# Editing an antibody against a Methylobacterium HPt domain-containing protein

The target was an HPt domain-containing protein from Methylobacterium, possibly just one domain of it. The site comprised two helical stretches and the short loop between them, and the binder was an antibody Fv.

Target: MTGSFEAPLELASRQLAEAEQRQARQIHLIAGLVGSEEALVHSQQVLAEITRTLTLARAHRSLLLSLPEAE

Starting antibody: VH: QVQLEQSGAEVKKPGSSVKVSCKASGPTLDNYVVSWVRQAPGQGLEWMGRINVNNGGTNYAQKFQGRVTFTADKSTATSYMELRSLKSEDTAVYYCAREGVDDPSPSLGVWGLGTTVTVSS VL: DIVMTQSPLSLPVIPGEPASISCRSSQSILISDGLAFLDWYLQKPGQSPQLLIYLISKRASGVPDRFSGSGSGTDFTLTISRVEAEDVGVYYCLQLLYPPPFTFGGGTKLEIK

This is the structural model for those sequences.
Amino acid sequence: MTGSFEAPLELASRQLAEAEQRQARQIHLIAGLVGSEEALVHSQQVLAEITRTLTLARAHRSLLLSLPEAE
Amino acid sequence: QVQLEQSGAEVKKPGSSVKVSCKASGPTLDNYVVSWVRQAPGQGLEWMGRINVNNGGTNYAQKFQGRVTFTADKSTATSYMELRSLKSEDTAVYYCAREGVDDPSPSLGVWGLGTTVTVSS
Amino acid sequence: DIVMTQSPLSLPVIPGEPASISCRSSQSILISDGLAFLDWYLQKPGQSPQLLIYLISKRASGVPDRFSGSGSGTDFTLTISRVEAEDVGVYYCLQLLYPPPFTFGGGTKLEIK
């Protein structure tokens, strides 16, 4: 089959890269937050959620890599 | 690469004030936070607080609250630390530090060379 | 304030051998599982501190891969797999959990036997 559809491993890899980029952007945002405790607490909570998503994306890609190719 | 240039050494009397400058040169990030860290002779590092140079927001460690003021001049990429009511235990090297260009985190990736402040009678 | 306790205070090593430096926080500094703003810095004699490791285990740009960081919760470790003469100095951990203040450990002096 040829075309524009992504294979499961390619999709999982792109989702992982996107989650990594979201984490990096959130860390950068937090680094610049000075003086507002409410914004800092909220942004740190968002970072925690992004990190949980990243962990799941890594686990999913790792599972796909461990599957037998010709079974 | 970002460089931080600090003002020269100061000798001060107890009860006076000191103002140390920290000028950034080279490429900048949109995250422009300067932290101030001091080190007394033979001692470890002590975080004093930080300032966002772009919007003037500050955090001060409680130990220094009321005695220290951070200010910034965005147009010259310079930040300042003023410590008032100086005591002999304020004798230290005062560093400015900021986030590195290549490492987007609150970590202190770029450091000035330090400014020695000596408080003596 | 979160207290960061380093051990040992002084660490004499033989070049080529491994070294480990411990940093313990008075409370958990995790943002989530596996994530904390926990840094390691080296201050070589007569120099400003320099960042070695951030986010527990990420090496800063230009830092040799013989430096690694690990840990979770309250217990963090900097490991040097093979110490070189240029590694001498004082090592500090720093926690940056919001809200501030951010706090350094007391330092560990690494020196050559």

H: and L: mark heavy- and light-chain residues, and target residues have no prefix. Numbering is sequential along each chain rather than following an antibody scheme. All structures and outcomes here were computed, not measured. Each design was built on the current lead, initially the starting antibody, and compared with it.

## 1. H:V33R/H:N52S/L:S32T/L:L35M

H:V33 in CDR-H1 packed against G32 and V34, while H:N52 in CDR-H2 touched V34 and hydrogen-bonded to the G32 backbone. In CDR-L1, L:S32 met A48, and L:L35 met L47 and T51.

Predicted affinity decreased sharply, and no reliable pose emerged. Arginine may have crowded the target loop, or serine may have been too short to keep the hydrogen bond.

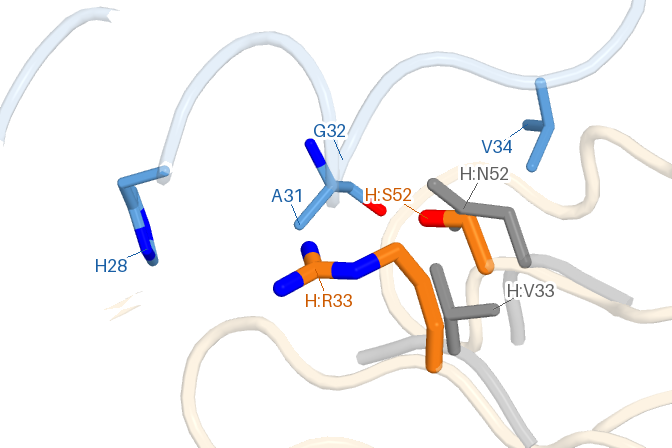
H:V33R/H:N52S near H28, A31, G32 and V34, with old side chains gray, new ones orange and target residues blue. In every panel, a dashed line is a polar contact in that particular model; some don't hold up in repeat predictions, and the text doesn't count them.

## 2. H:D30Q/L:L35I/L:Y98I

H:D30 in CDR-H1 hydrogen-bonded to H28, and L:L35 rested on L47 and T51. L:Y98 in CDR-L3 packed against I30, L40 and Q44, its backbone also bonding to Q44.

The modelled interaction became much weaker, with the antibody's placement uncertain. Isoleucine branches close to the backbone and perhaps could not cover the surface that tyrosine reached.

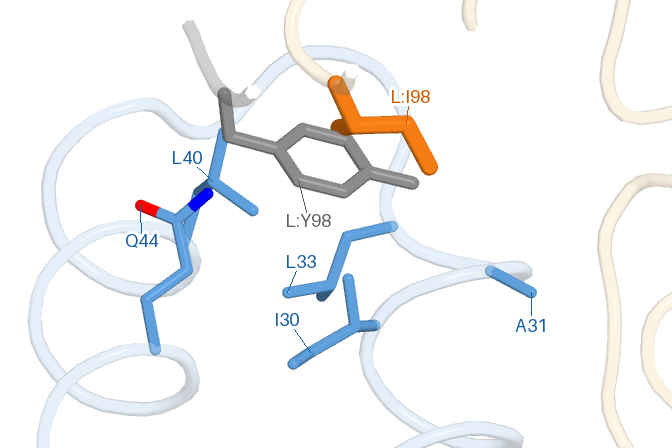
L:Y98I with I30, A31, L33, L40 and Q44.

## 3. H:R50Y/L:S32P/L:F37Y

H:R50 in CDR-H2 bonded to the L33 backbone and touched V34. L:S32 contacted A48, and L:F37 in CDR-L1 sat against I27, I30 and L47.

This design came out far behind in the prediction, without a trustworthy pose. A hydroxyl may have suited that hydrophobic patch poorly, though losing arginine or constraining CDR-L1 with proline could also have contributed.

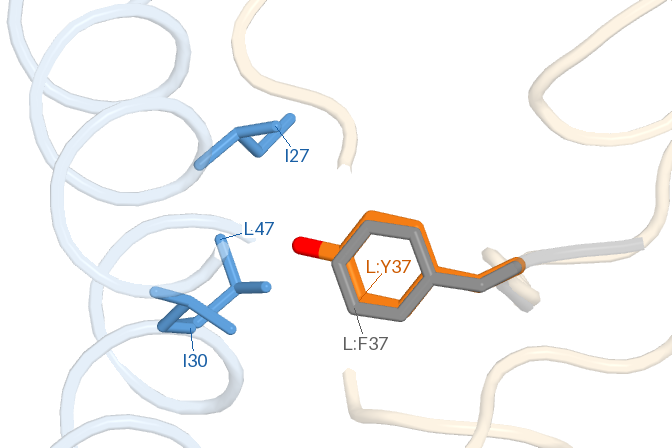
L:F37Y laid onto the earlier design's pose, beside I27, I30 and L47.

## 4. H:V33A/H:G57T/L:L35N

H:V33 lay against G32 and V34, H:G57 in CDR-H2 grazed V34, and L:L35 covered L47 and T51.

The edits were expected to hurt greatly, and the model found no convincing arrangement. Alanine is smaller than valine and asparagine more polar than leucine, so hydrophobic packing may have suffered on both chains.

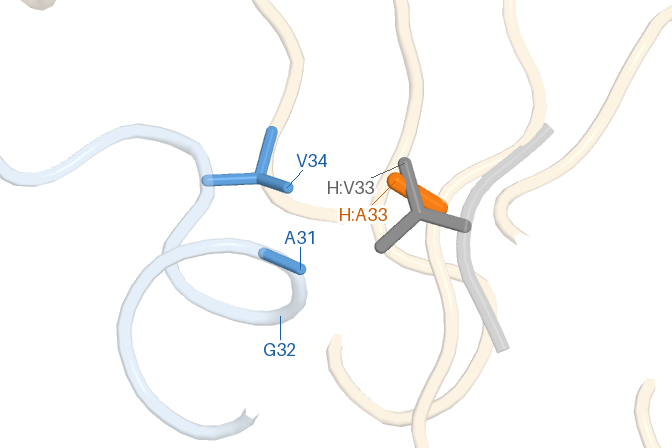
H:V33A laid onto the earlier design's pose, beside A31, G32 and V34.

## 5. H:N31V/H:G57M/H:P106W

H:N31 in CDR-H1 packed against H28 and bonded to its backbone. H:G57 brushed V34, and H:P106 in CDR-H3 rested on A31.

The variant was expected to be a much weaker binder, and its pose was unresolved. Valine's side chain cannot hydrogen-bond, and the two bulkier replacements may have lacked room.

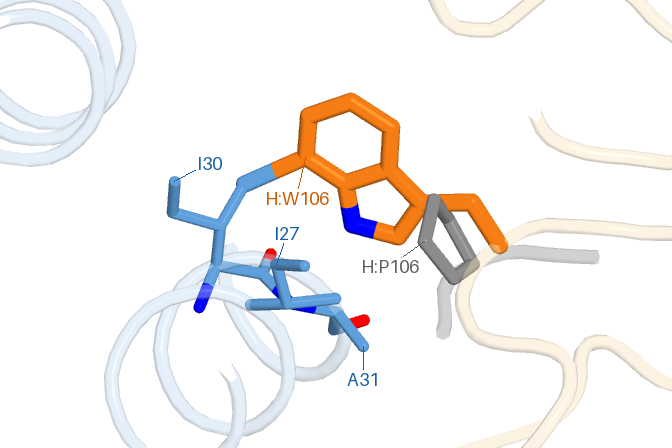
H:P106W with I27, I30 and A31.

## 6. H:R50K/H:E99W/L:S32D/L:L55P

H:R50 held the L33 backbone, H:E99 in CDR-H3 contacted A31, and L:S32 met A48. L:L55 in CDR-L2 only skimmed I27.

Predicted affinity fell steeply, leaving no dependable contacts to inspect. Lysine keeps arginine's charge but not its hydrogen-bonding geometry, one possible cost among four substantial edits.

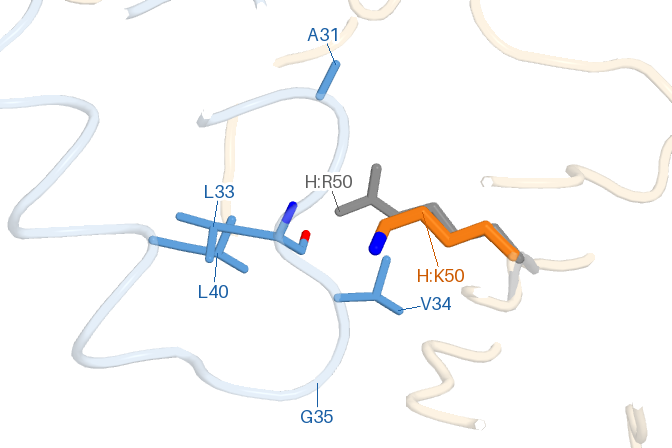
H:R50K laid onto the earlier design's pose, beside A31, L33, V34, G35 and L40.

## 7. H:V33L/H:S105G/L:L35T/L:L55V

H:V33 touched G32 and V34, and L:L35 touched L47 and T51. H:S105 in CDR-H3 grazed I27 and A31, while L:L55 grazed I27.

The prediction put this design far behind and offered no firm pose. Glycine may have loosened CDR-H3. Every replacement of H:V33 or L:L35 had accompanied a large decrease, but never as a lone edit.

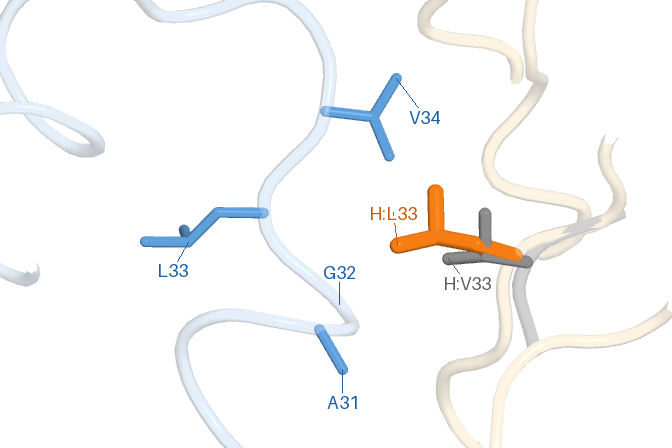
H:V33L laid onto the earlier design's pose, beside A31, G32, L33 and V34.

## 8. H:S105P/H:P106L/L:S32G

H:S105 lightly touched I27 and A31, its neighbor H:P106 packed against A31, and L:S32 lay on A48.

Predicted affinity increased greatly, and this design became the current lead. H:P105 packed against I27, whereas H:L106 only brushed A31 and L:G32 skimmed A48, T51 and R52. Elsewhere, H:D102 bonded to H28, L:Y98 bonded to the L33 backbone and L:L97 met Q44, although L:L35 lost T51 and L:F37 lost I30. Shifting the proline and removing the serine side chain in CDR-L1 may together have let the antibody seat better.

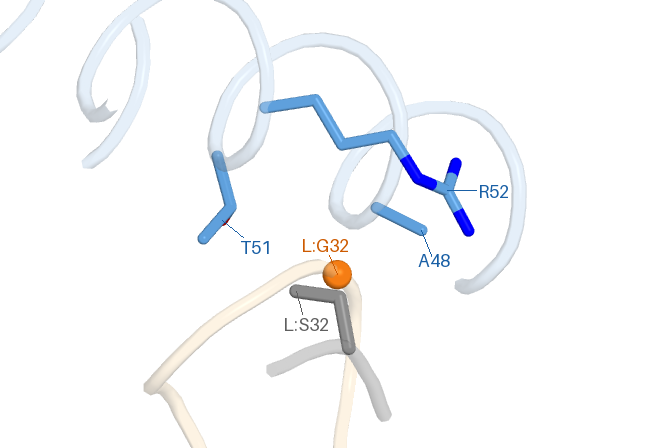
L:S32G with A48, T51 and R52.

## 9. L:G32S/L:P100F

L:G32 made only glancing contact with A48, T51 and R52. L:P100 in CDR-L3 packed against L40.

The modelled interaction got weaker. Serine packed against A48 and T51, while phenylalanine touched E37 and L40 and bonded to E37 through its backbone. However, H:V33 and H:N52 both lost their contacts with G32, and L:Y98 lost a bond to the I30 backbone. Added light-chain bulk may have shifted the heavy chain's hold on the target loop.

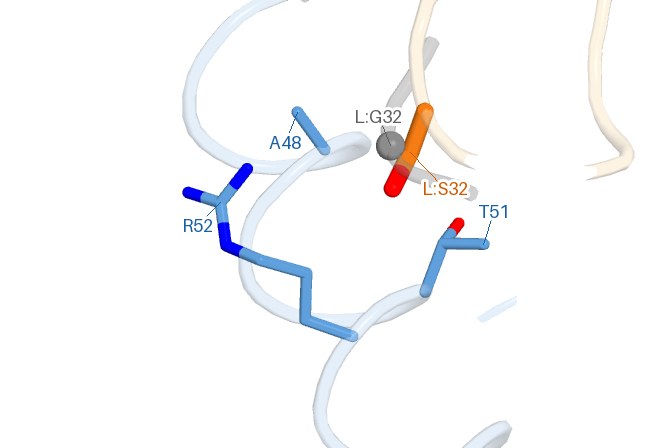
L:G32S with A48, T51 and R52.

## 10. H:G57R/H:L106F/L:F37L/L:P99A

H:G57 and H:L106 grazed V34 and A31, respectively. L:F37 packed against I27 and L47, and L:P99 in CDR-L3 against E37 and V41.

These edits were expected to hurt badly. Arginine reached V34 and H:F106 covered I27, I30 and A31, but neither L:L37 nor L:A99 kept steady contact. H:D102 lost its bond to H28, and H:R50 switched from the L33 backbone to that of A31. The new heavy-chain packing apparently could not offset these losses.

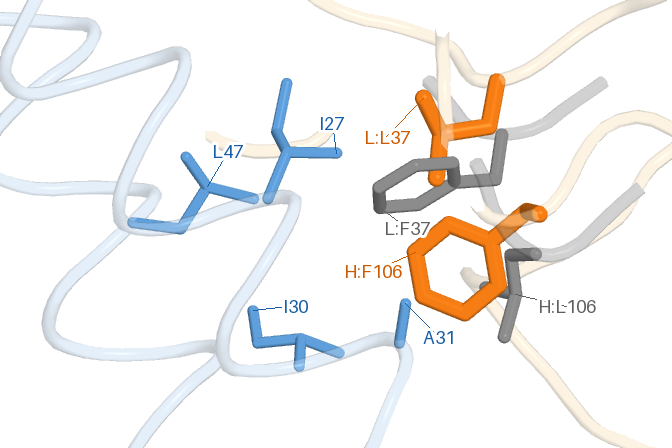
H:L106F/L:F37L with I27, I30, A31 and L47.

## 11. H:N59W/L:I31Y

H:N59 in CDR-H2 hydrogen-bonded to the G35 backbone. L:I31 in CDR-L1 fitted against Q44, L47 and A48.

A much weaker binder was predicted, with no credible placement. Large rings may have disrupted both the short polar contact and the snug fit against the helix.

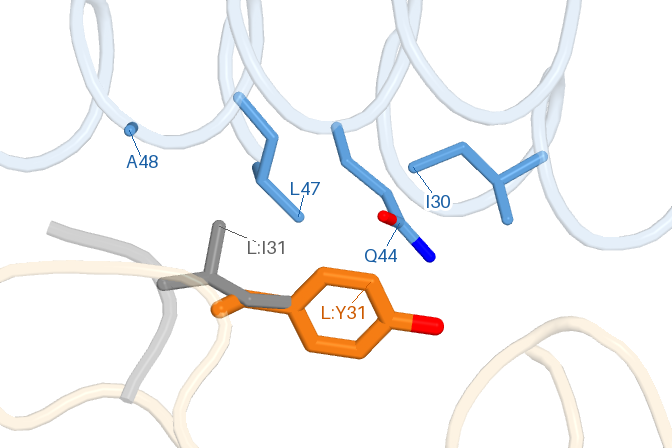
L:I31Y with I30, Q44, L47 and A48.

## 12. L:L97G/L:Y98M

In CDR-L3, L:L97 touched Q44. L:Y98 packed against I30, L40 and Q44, bonded to the backbones of I30 and L33, and used its own backbone to bond to Q44.

This pair came out ahead in the prediction and became the current lead. Glycine barely reached Q44. Methionine kept the packing and the Q44 bond but gave up tyrosine's other bonds. H:R50 gained a bond to the A31 backbone, while H:V33 lost G32. A flexible side chain beside glycine may have fitted between the helices more easily.

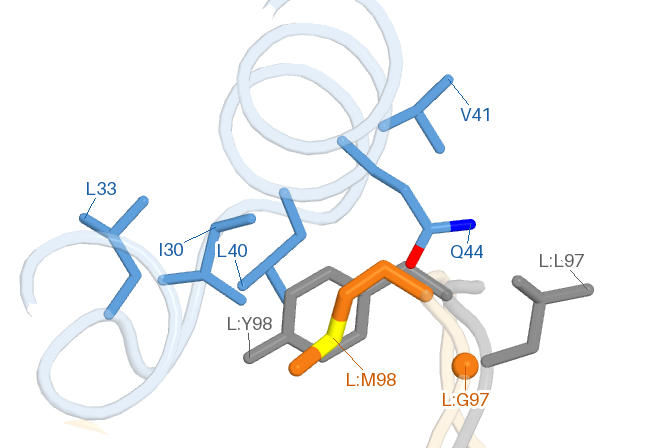
L:L97G/L:Y98M with I30, L33, L40, V41 and Q44.

## 13. H:E99S/L:G32S/L:I56A/L:M98F

H:E99 brushed A31, L:G32 brushed A48, T51 and R52, and L:I56 in CDR-L2 had no steady contact. L:M98 packed against I30, L40 and Q44, with its backbone bonded to Q44.

Predicted affinity dropped markedly. H:S99 and L:A56 made no lasting contact, and L:S32 again met A48 and T51. Phenylalanine retained the packing but lost the Q44 bond, while H:R50 and H:N59 lost their bonds to L33 and G35. The ring or the restored serine may have displaced these polar anchors.

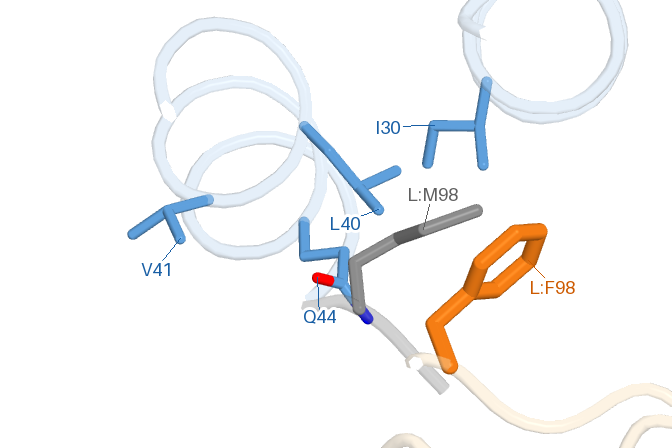
L:M98F with I30, L40, V41 and Q44.

## 14. L:D33G/L:P100V

L:D33 in CDR-L1 rested on T55, and L:P100 on L40.

The modelled interaction weakened greatly, and the pose became uncertain. A second consecutive glycine may have made CDR-L1 too mobile while removing the T55 contact, though valine's effect could not be separated.

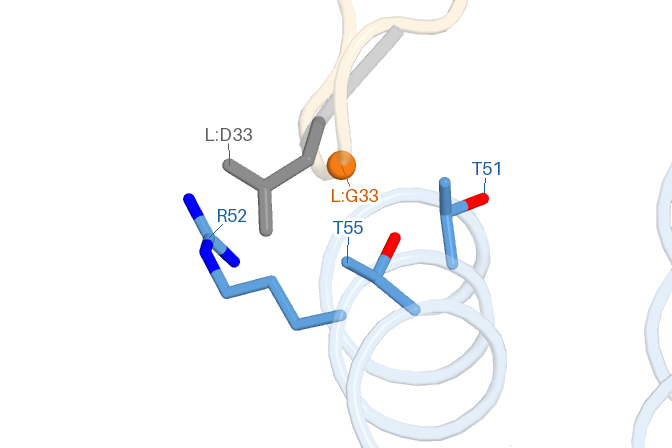
L:D33G with T51, R52 and T55.

## 15. H:N55S/H:E99S/H:V101G/L:P100L

H:N55 in CDR-H2 had no steady contact. In CDR-H3, H:E99 grazed A31 and H:V101 grazed H28. L:P100 packed against L40.

This design was expected to be a stronger binder and became the current lead. Neither serine held the target, and glycine only skimmed H28. L:L100 packed against E37 and bonded to it through its backbone. H:P105 gained H28, L:M98 traded I30 for V41, L:P99 lost E37, and H:R50 lost its A31 bond.

Replacing proline frees a backbone NH, which may have helped. Yet L:F100 also bonded to E37 in design 9, so that bond alone did not explain the gain.

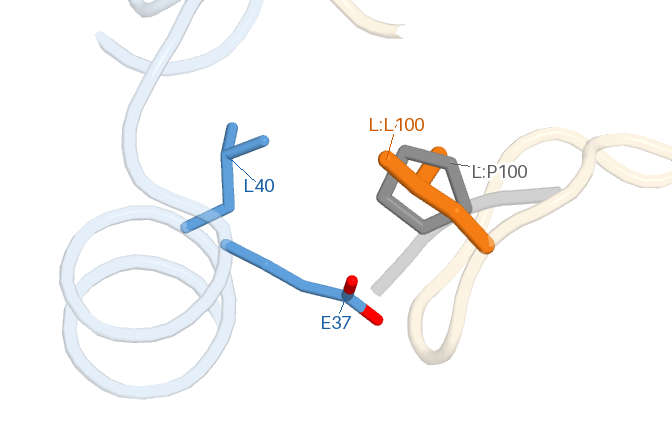
L:P100L with E37 and L40.

## 16. H:G101L/H:L106F/L:F37Y/L:L100K

H:G101 brushed H28, and H:L106 now packed against A31. L:F37 covered I27, I30 and L47, while L:L100 touched and bonded to E37.

The variant fell far behind in the prediction. H:L101 still only grazed H28. H:F106 spread across I27, I30 and A31, but L:Y37 barely met the target, and lysine made no steady contact despite E37's opposite charge. H:N59 lost its G35 bond, and L:I31 lost Q44 and A48. Phenylalanine may have competed with L:Y37 for the same patch.

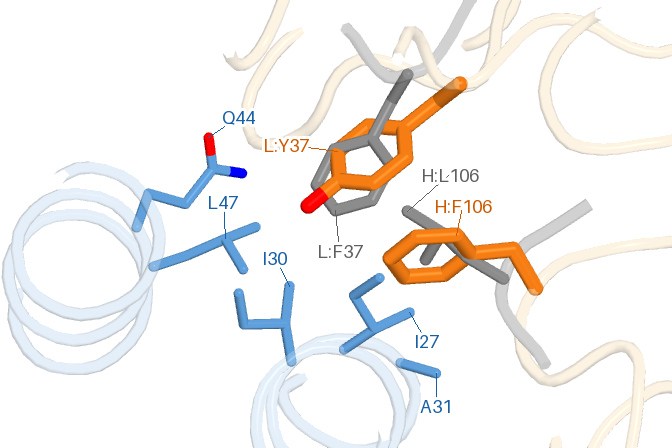
H:L106F/L:F37Y with I27, I30, A31, Q44 and L47.

## What the predictions favored

Design 15 was the best overall, with a confidently modelled interface and predicted affinity far above the start. It carried H:N55S/H:E99S/H:V101G/H:S105P/H:P106L and L:S32G/L:L97G/L:Y98M/L:P100L.

Final antibody: VH: QVQLEQSGAEVKKPGSSVKVSCKASGPTLDNYVVSWVRQAPGQGLEWMGRINVNSGGTNYAQKFQGRVTFTADKSTATSYMELRSLKSEDTAVYYCARSGGDDPPLSLGVWGLGTTVTVSS VL: DIVMTQSPLSLPVIPGEPASISCRSSQSILIGDGLAFLDWYLQKPGQSPQLLIYLISKRASGVPDRFSGSGSGTDFTLTISRVEAEDVGVYYCLQLGMPLPFTFGGGTKLEIK

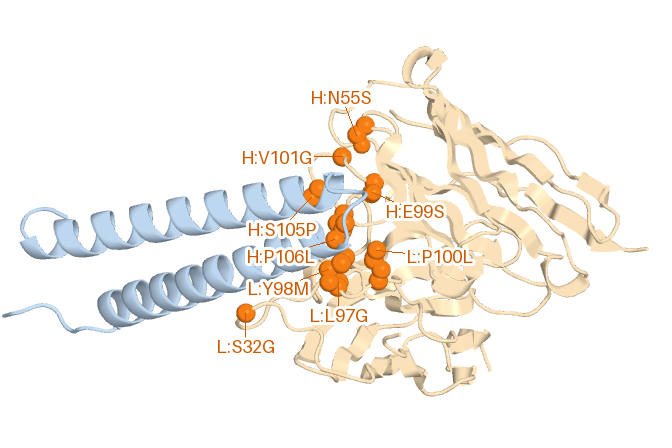
The final complex, with the target pale blue, the binder pale orange and side chains differing from the start as orange spheres.

The predictions favored fitted hydrophobic side chains along the helices: H:P105 on I27 and H28, H:L106 on A31, L:F37 on I27, I30 and L47, L:I31 and L:L35 around L47, and flexible L:M98 on L40, V41 and Q44. L:D33 extended the interface to T55.

Around the target loop, they favored asparagines at H:31, H:52 and H:59, bonding to the backbones of H28, G32 and G35, with H:V33 and H:R50 against V34. The backbones of L:M98 and L:L100 bonded to Q44 and E37, and the improved designs carried glycine at L:32, then also at L:97 and H:101.

The predictions disfavored designs that placed aromatic rings at H:106, H:59 or L:31, replaced L:F37, H:V33, H:R50 or L:L35, or restored serine at L:32. Because no edit was tested alone, these preferences remained inferences. Extra local packing repeatedly failed to raise predicted affinity when hydrogen bonds elsewhere were lost to make room for bulkier side chains.